User: Which surface does this nanobody cover on the Deinococcus regulator of ribonuclease activity homolog?

Target: MTDPELAALADELHRALPGRDLTCDLSDALGHGESQDGGGALPPGFRPLHSRRPFAGLAVTASPQDTELGAVYAALDLAPAGSVLVIGGPATHAFWGERTTRAALGRGVRAAVLAGACRDVSAVHHLGFAVVCSGVTPLAGRRREGGAVQVPLAVGGVLVYPGDLVVGDDNGVVVVPARRAAEIVPALLRALPSALSPDRSTP

Starting nanobody: QLQLVESGGGLVQAGGSLRLSCTASGSSDLMGWFRQGPGKEREFVAVINWDGDRTYYVDSVKGRFTISRDNAKNTLYLQMNSLKSEDTAVYYCAAWDVANSQFAYWGKGTRVTVSS

Structure prediction before any mutation:
């Protein structure tokens, strides 16, 4: 289902993120939260767990049932390198922690975006993994099968479809619908200052 | 508490068609159909957003099943064409729960049996 050309655009965007606020530019390009095709910025309560870990990648979705972790592990099993996991579930429980972070790193997953909470904050920090969540709690979900993967879901009222472009930085997360990303991302990248073009901070 | 009531299931010959309906007591941004075959886990079939302009299907039903909704009637539909024995299942209507970020509202299901 992942478009190889779209994945390449996500990789290029990912490399351009450090030191910039490109989620802001993407939000502007999507029309300041207009809901055509879904997507847009997640609400302000969805914060990076640790600063300065920007990411861009195509969504692999996990829709847990109740507080069960089965969908999270199933999504990890199929996630390609460079992807971003987007995980539903209630904010009362942690759906992410050290074990899932180690599995994600082994798969080359770039980030986890949680509707719910995260735990093992120190371990996630030391492992260098990007997590966006609505909170933290030591209370883990149950390690049981259940839920669904690669189905549309909503995080904070924002629709996320499998294969959508998910971009995060210290401002938060923007979801760019897959068919909009092919238009928006090249234009954004073209507009960035060139290394060969002088500005006020270059000789 | 959102309530969902499915109807339209029944016995049909392979190659035939059925239309399932689900009447909801209120609205939800995402609604969908799941199914559970004999001895199997419940699986995703199709999802539709509120505006009806974004649909998503499991690969095994693409081109054969069509999800739609009528928001004025709070009703969700699944048109099932070219039915196969593998489509035999209890079909469940489901709705997204924003507070818990999951499909948390479920109907009791309607049985579809596809005979050879």
């Amino acid at each position: 289902m992942t478009d190889p050309e779209l994945a390449a655009l996500a990789d290029e965007l990912h490399r351009a993120l450090p030191g910039r606020d490109l989620t802001c530019d993407l939000s502007d390009a999507l029309g300041h939260g207009e809901s055509q095709d879904g997507g847009g910025a997640l609400p302000p309560g969805f914060r990076p767990l640790h600063s300065r870990r920007p990411f861009a990648g195509l969504a692999v979705t996990a829709s847990p049932q109740d507080t069960e972790l089965g969908a999270v592990y199933a999504a990890l099993d199929l996630a390609p390198a460079g992807s971003v996991l987007v995980i539903g579930g209630p904010a009362t429980h942690a759906f992410w922690g050290e074990r899932t972070t180690r599995a994600a790193l082994g798969r080359g997953v770039r980030a986890a975006v949680l509707a719910g909470a995260c735990r093992d904050v120190s371990a996630v920090h030391h492992l260098g993994f990007a997590v966006v969540c609505s909170g933290v709690t030591p209370l883990a979900g149950r390690r049981r099968e259940g839920g669904a993967v690669q189905v549309p879901l909503a995080v904070g009222g924002v629709l996320v479809y499998p294969g959508d472009l998910v971009v995060g930085d210290d401002n938060g997360v923007v979801v760019v619908p897959a068919r909009r990303a092919a238009e928006i991302v090249p234009a954004l990248l073209r507009a960035l200052p060139s290394a060969l073009s002088p500005d006020r901070s270059t000789p | 508490q959102l309530q969902l009531v499915e109807s339209g299931g029944g016995l049909v010959q392979a190659g035939g068609s059925l239309r399932l309906s689900c009447t909801a007591s209120g609205s939800s941004d995402l609604m969908g159909w799941f199914r559970q075959g004999p001895g199997k886990e419940r699986e995703f079939v199709a999802v539709i957003n509120w505006d009806g302009d974004r649909t998503y299907y499991v690969d095994s039903v693409k081109g054969r099943f069509t999800i739609s909704r009528d928001n004025a009637k709070n009703t969700l539909y699944l048109q099932m064409n070219s039915l196969k024995s593998e489509d035999t299942a209890v079909y469940y209507c489901a709705a997204w729960d924003v507070a818990n970020s999951q499909f948390a509202y479920w109907g009791k299901g309607t049985r579809v049996t596809v005979s050879s």

Reply: It covers a largely hydrophobic stretch of strands and loops from target Val151 to Pro162, plus loops around Asp37, Asp66 and Gly89. Numbering is sequential along each chain, with no antibody scheme. All structures and outcomes here are computed, not measured.

User: What happens with R54Y and F103T together?

Reply: Binder Arg54 hydrogen-bonds to the backbone of target Asp37 and rests against Tyr161, while binder Phe103 grazes target Ser63 and Pro152. The pair is a large predicted loss, so the starting design remains the reference, the best so far. The variant cannot be placed reliably, and neither mutation can be blamed alone.

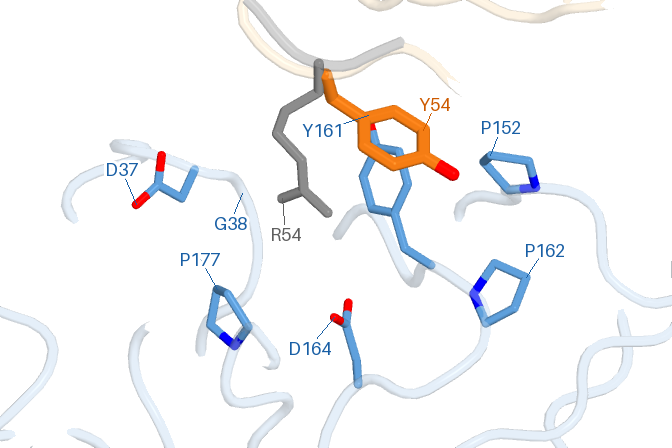
R54Y overlaid on the earlier pose near target Asp37 and Tyr161, with the old side chain gray, the new one orange and target residues blue. Each close-up shows one of several predicted models, with close polar atoms joined by dashes; the discussion ignores those that don't recur across predictions.

User: What about Q102T?

Reply: Binder Gln102 lies against target Asp66 and hydrogen-bonds to its backbone. The mutation is expected to hurt. Threonine bonds instead to target Ser63 and the Pro64 backbone, and is probably too short to reach Asp66.

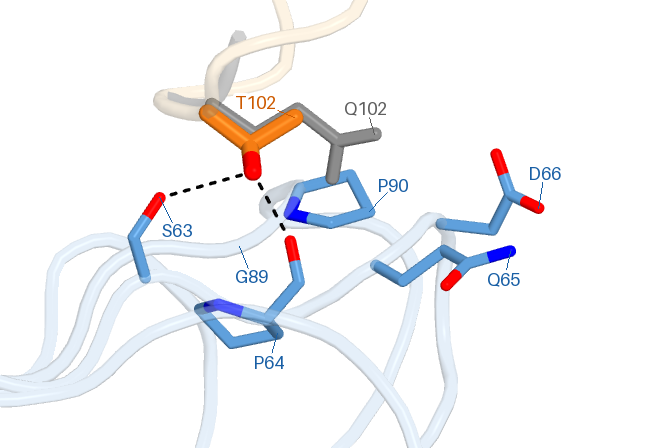
Q102T beside target Ser63, Pro64 and Asp66.

User: And L30H?

Reply: Binder Leu30 nestles against the target's strand residues Leu153 and Leu159. With histidine, the design is far less likely to bind, by the model. Only the Leu159 contact survives, suggesting that a polar ring suits this greasy patch poorly.

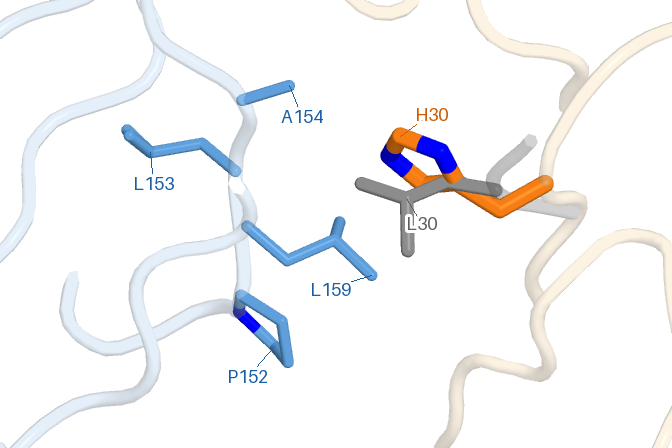
L30H near target Leu153 and Leu159.

User: How do D53S and R54M fare together?

Reply: Binder Asp53 sits near the similarly charged target Asp37, whose backbone bonds to binder Arg54. This round is a predicted loss. Serine skims target Gln36, while methionine touches Asp37, Leu159 and Tyr161. Losing arginine's hydrogen bond may outweigh any relief from repulsion, though the effects are not separated.

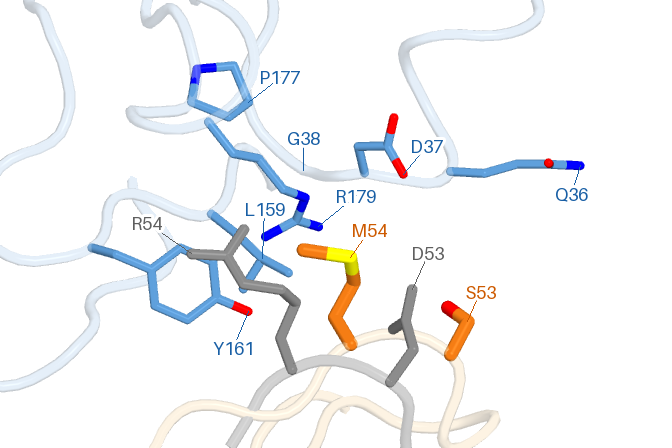
D53S and R54M with target Gln36, Asp37, Leu159 and Tyr161.

User: What does Q102L do?

Reply: It removes the glutamine amide that bonds to target Asp66, and is expected to hurt. Leucine still touches Asp66, but its side chain cannot hydrogen-bond. Taken with threonine, this suggests that the particular bond matters.

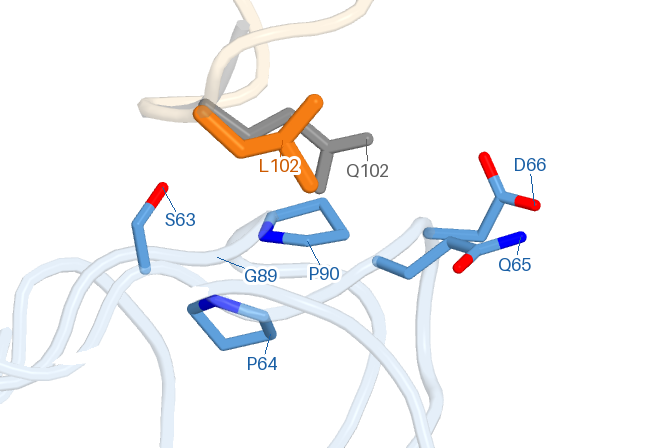
Q102L beside target Asp66.

User: And R54I alone?

Reply: Replacing the arginine that meets target Asp37 and Tyr161 makes binding less likely, by the model. Isoleucine leans on target Leu159 and Tyr161, but the Asp37 bond disappears. Hydrophobic contact seems an inadequate substitute, even with new hydrogen bonds elsewhere.

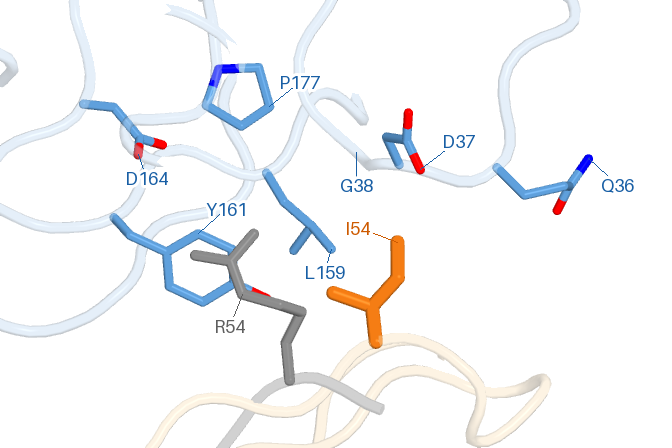
R54I among target Asp37, Leu159 and Tyr161.

User: What about W50K?

Reply: Binder Trp50 has no consistent contact with the target. The mutation is a predicted gain and enters the reference. Lysine makes no lasting contact either, but binder Leu30 now reaches target Pro152 and Ala154, and binder Trp96 bonds to that alanine's backbone. Any benefit is presumably indirect.

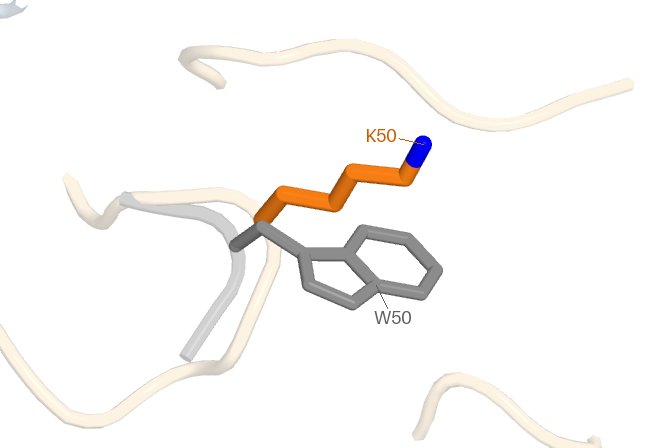
W50K, with no target residue close enough to draw.

User: How does R54S compare?

Reply: In this reference, binder Arg54 touches target Asp37 and Tyr161, still bonding to the former's backbone. Serine brings a large predicted loss. It hydrogen-bonds to Tyr161, but is probably too small to replace arginine's reach and packing.

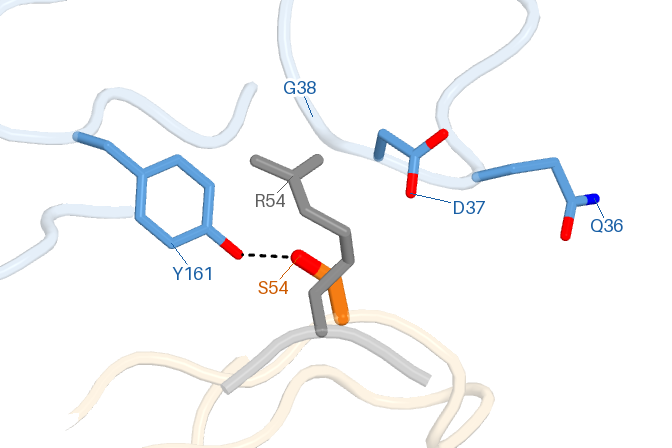
R54S near target Asp37 and Tyr161.

User: And Y56F?

Reply: Binder Tyr56 sits against target Pro152, Tyr161 and Pro162. The prediction is essentially unchanged, so tyrosine stays. Phenylalanine keeps the same partners, suggesting that the ring matters more than the hydroxyl.

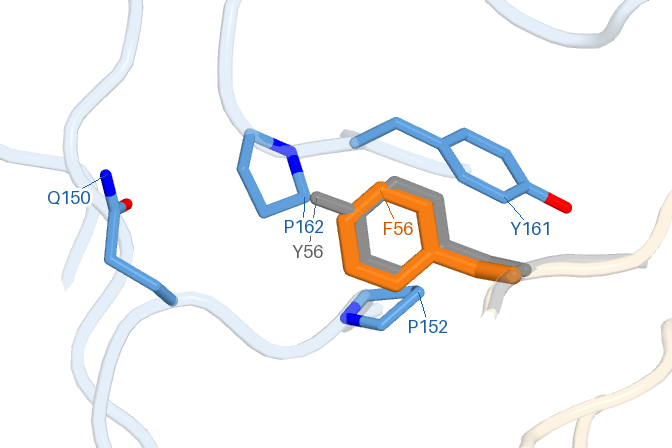
Y56F with target Pro152, Tyr161 and Pro162.

User: What happens with F103L?

Reply: Binder Phe103 lightly brushes target Ser63, Val151 and Pro152. Leucine is expected to hurt. It presses on Val151 and bonds through its backbone to Ser63, but the nanobody shifts. Despite new contacts elsewhere, binder Leu30 leaves target Pro152, Leu153 and Ala154, which may explain the cost.

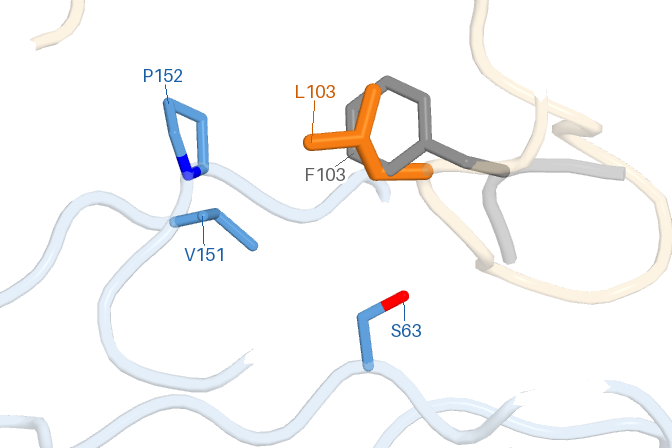
F103L beside target Ser63, Val151 and Pro152.

User: What about N49P?

Reply: Binder Asn49 only just reaches target Leu159 and Tyr161. The proline variant is more likely to bind, by the model, and becomes the reference. Its nonpolar ring settles against Leu159, plausibly a better match than an amide. The backbone of binder Arg54 also gains a bond to target Tyr161, although binder Leu30 loses target Ala154.

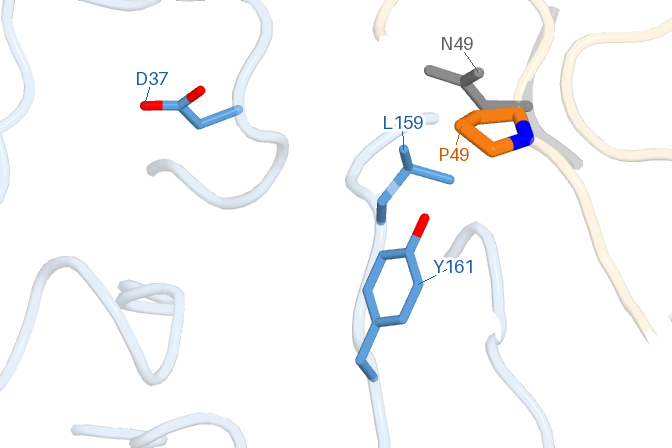
N49P near target Leu159 and Tyr161.

User: And V98A with F103Y?

Reply: Binder Val98 grazes target Gly157, and binder Phe103 remains loosely beside target Ser63, Val151 and Pro152. Together the mutations are expected to help, and both are kept. Alanine has no steady partner. Tyrosine fits against those same neighbours of phenylalanine, bonding to the Pro152 backbone and, through its own backbone, to Ser63.

Binder Asn100 and Gln102 add bonds to the backbones of target Gly89 and Pro64, respectively, and binder Leu30 regains target Ala154. The new hydroxyl may anchor the loop, but neither mutation is tested alone.

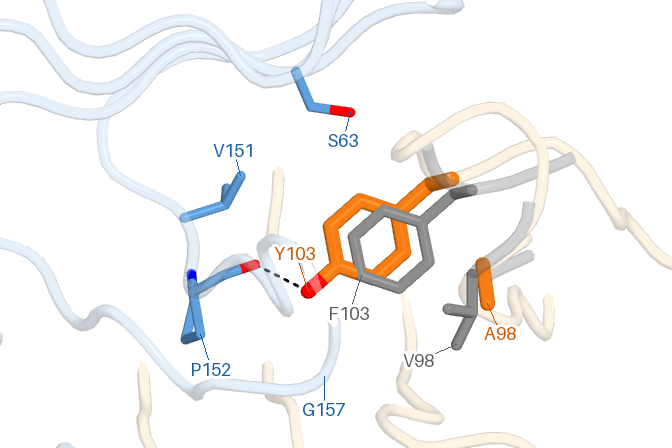
V98A and F103Y with target Ser63, Val151, Pro152 and Gly157.

User: What does D51S do?

Reply: Binder Asp51 makes only glancing contact with target Gln36. Predicted binding stays about level, and the reference stands. Serine has no regular partner, consistent with a peripheral position.

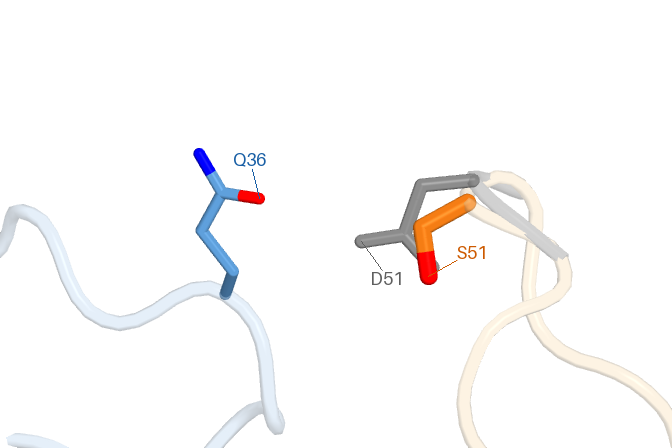
D51S near target Gln36.

User: How about D29V?

Reply: Binder Asp29 skims target Ala154 and Gly157. Valine is expected neither to help nor to hurt, and is not adopted. It merely brushes target Ala154 and Leu159, probably burying too little surface to matter.

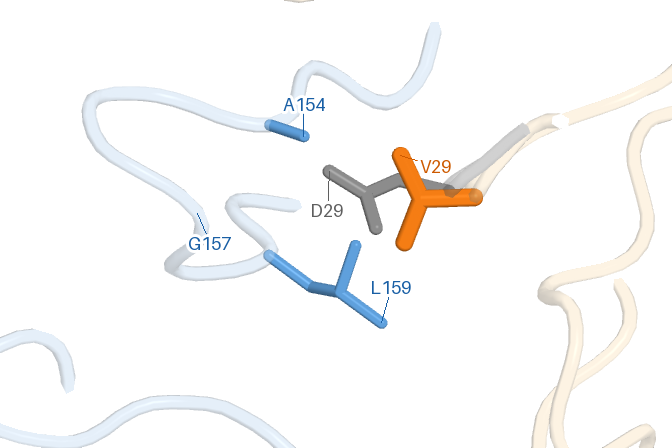
D29V beside target Ala154, Gly157 and Leu159.

User: And D53H?

Reply: Binder Asp53 rests on target Gln36, near the negative Asp37. The variant is about as likely to bind, by the model, so aspartate remains. Histidine keeps the Gln36 contact without the like-charge pairing, suggesting that this repulsion costs little.

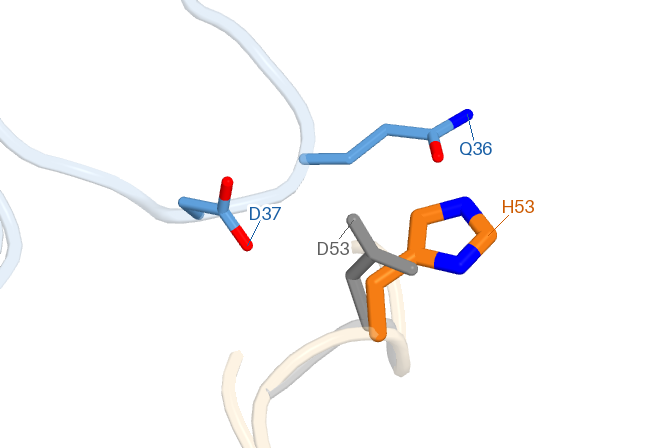
D53H with target Gln36 and Asp37.

User: What happens with R54W?

Reply: Binder Arg54 now forms a salt bridge with target Asp164, besides touching Tyr161 and bonding to it through the binder backbone. Tryptophan gives a predicted loss. It preserves the Tyr161 interactions and reaches target Arg179, but bulk apparently cannot make up for the missing salt bridge.

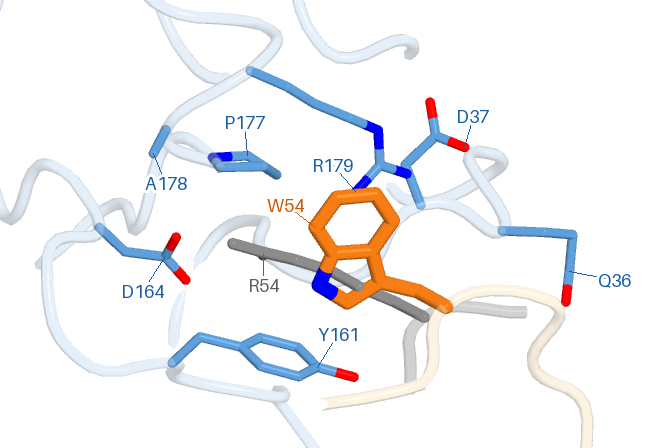
R54W among target Tyr161, Asp164 and Arg179.

User: Which design comes out best?

Reply: The one carrying N49P, W50K, V98A and F103Y. It is far more likely to bind than the start, by the model, and its interface is confidently predicted.

Its sequence: QLQLVESGGGLVQAGGSLRLSCTASGSSDLMGWFRQGPGKEREFVAVIPKDGDRTYYVDSVKGRFTISRDNAKNTLYLQMNSLKSEDTAVYYCAAWDAANSQYAYWGKGTRVTVSS

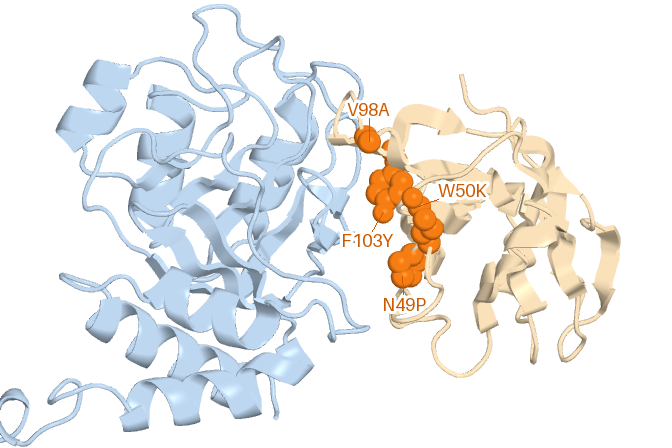
The final complex, with the target pale blue, the binder pale orange and the mutated side chains as orange spheres.

User: So what does this target want from a binder?

Reply: The predictions favor nonpolar and aromatic side chains over the target's Val151 to Pro162 stretch, supplied by binder Leu30, Phe44, Val47, Pro49, Trp96 and either tyrosine or phenylalanine at 56.

Around that patch, they favor specific polar partners: binder Arg54 for target Asp164 and Tyr161, binder Gln102 for the target's Pro64 and Asp66 backbones, and the backbones of binder Asn100 and Ser101 for target Gly89. They also prefer binder Tyr103 in combination with Ala98, and Lys50 despite its lack of direct contact.

They argue against histidine at binder position 30, leucine at 103, and the replacements tried for Arg54 and Gln102. Removing a negative charge at 29, 51 or 53 is expected to change little.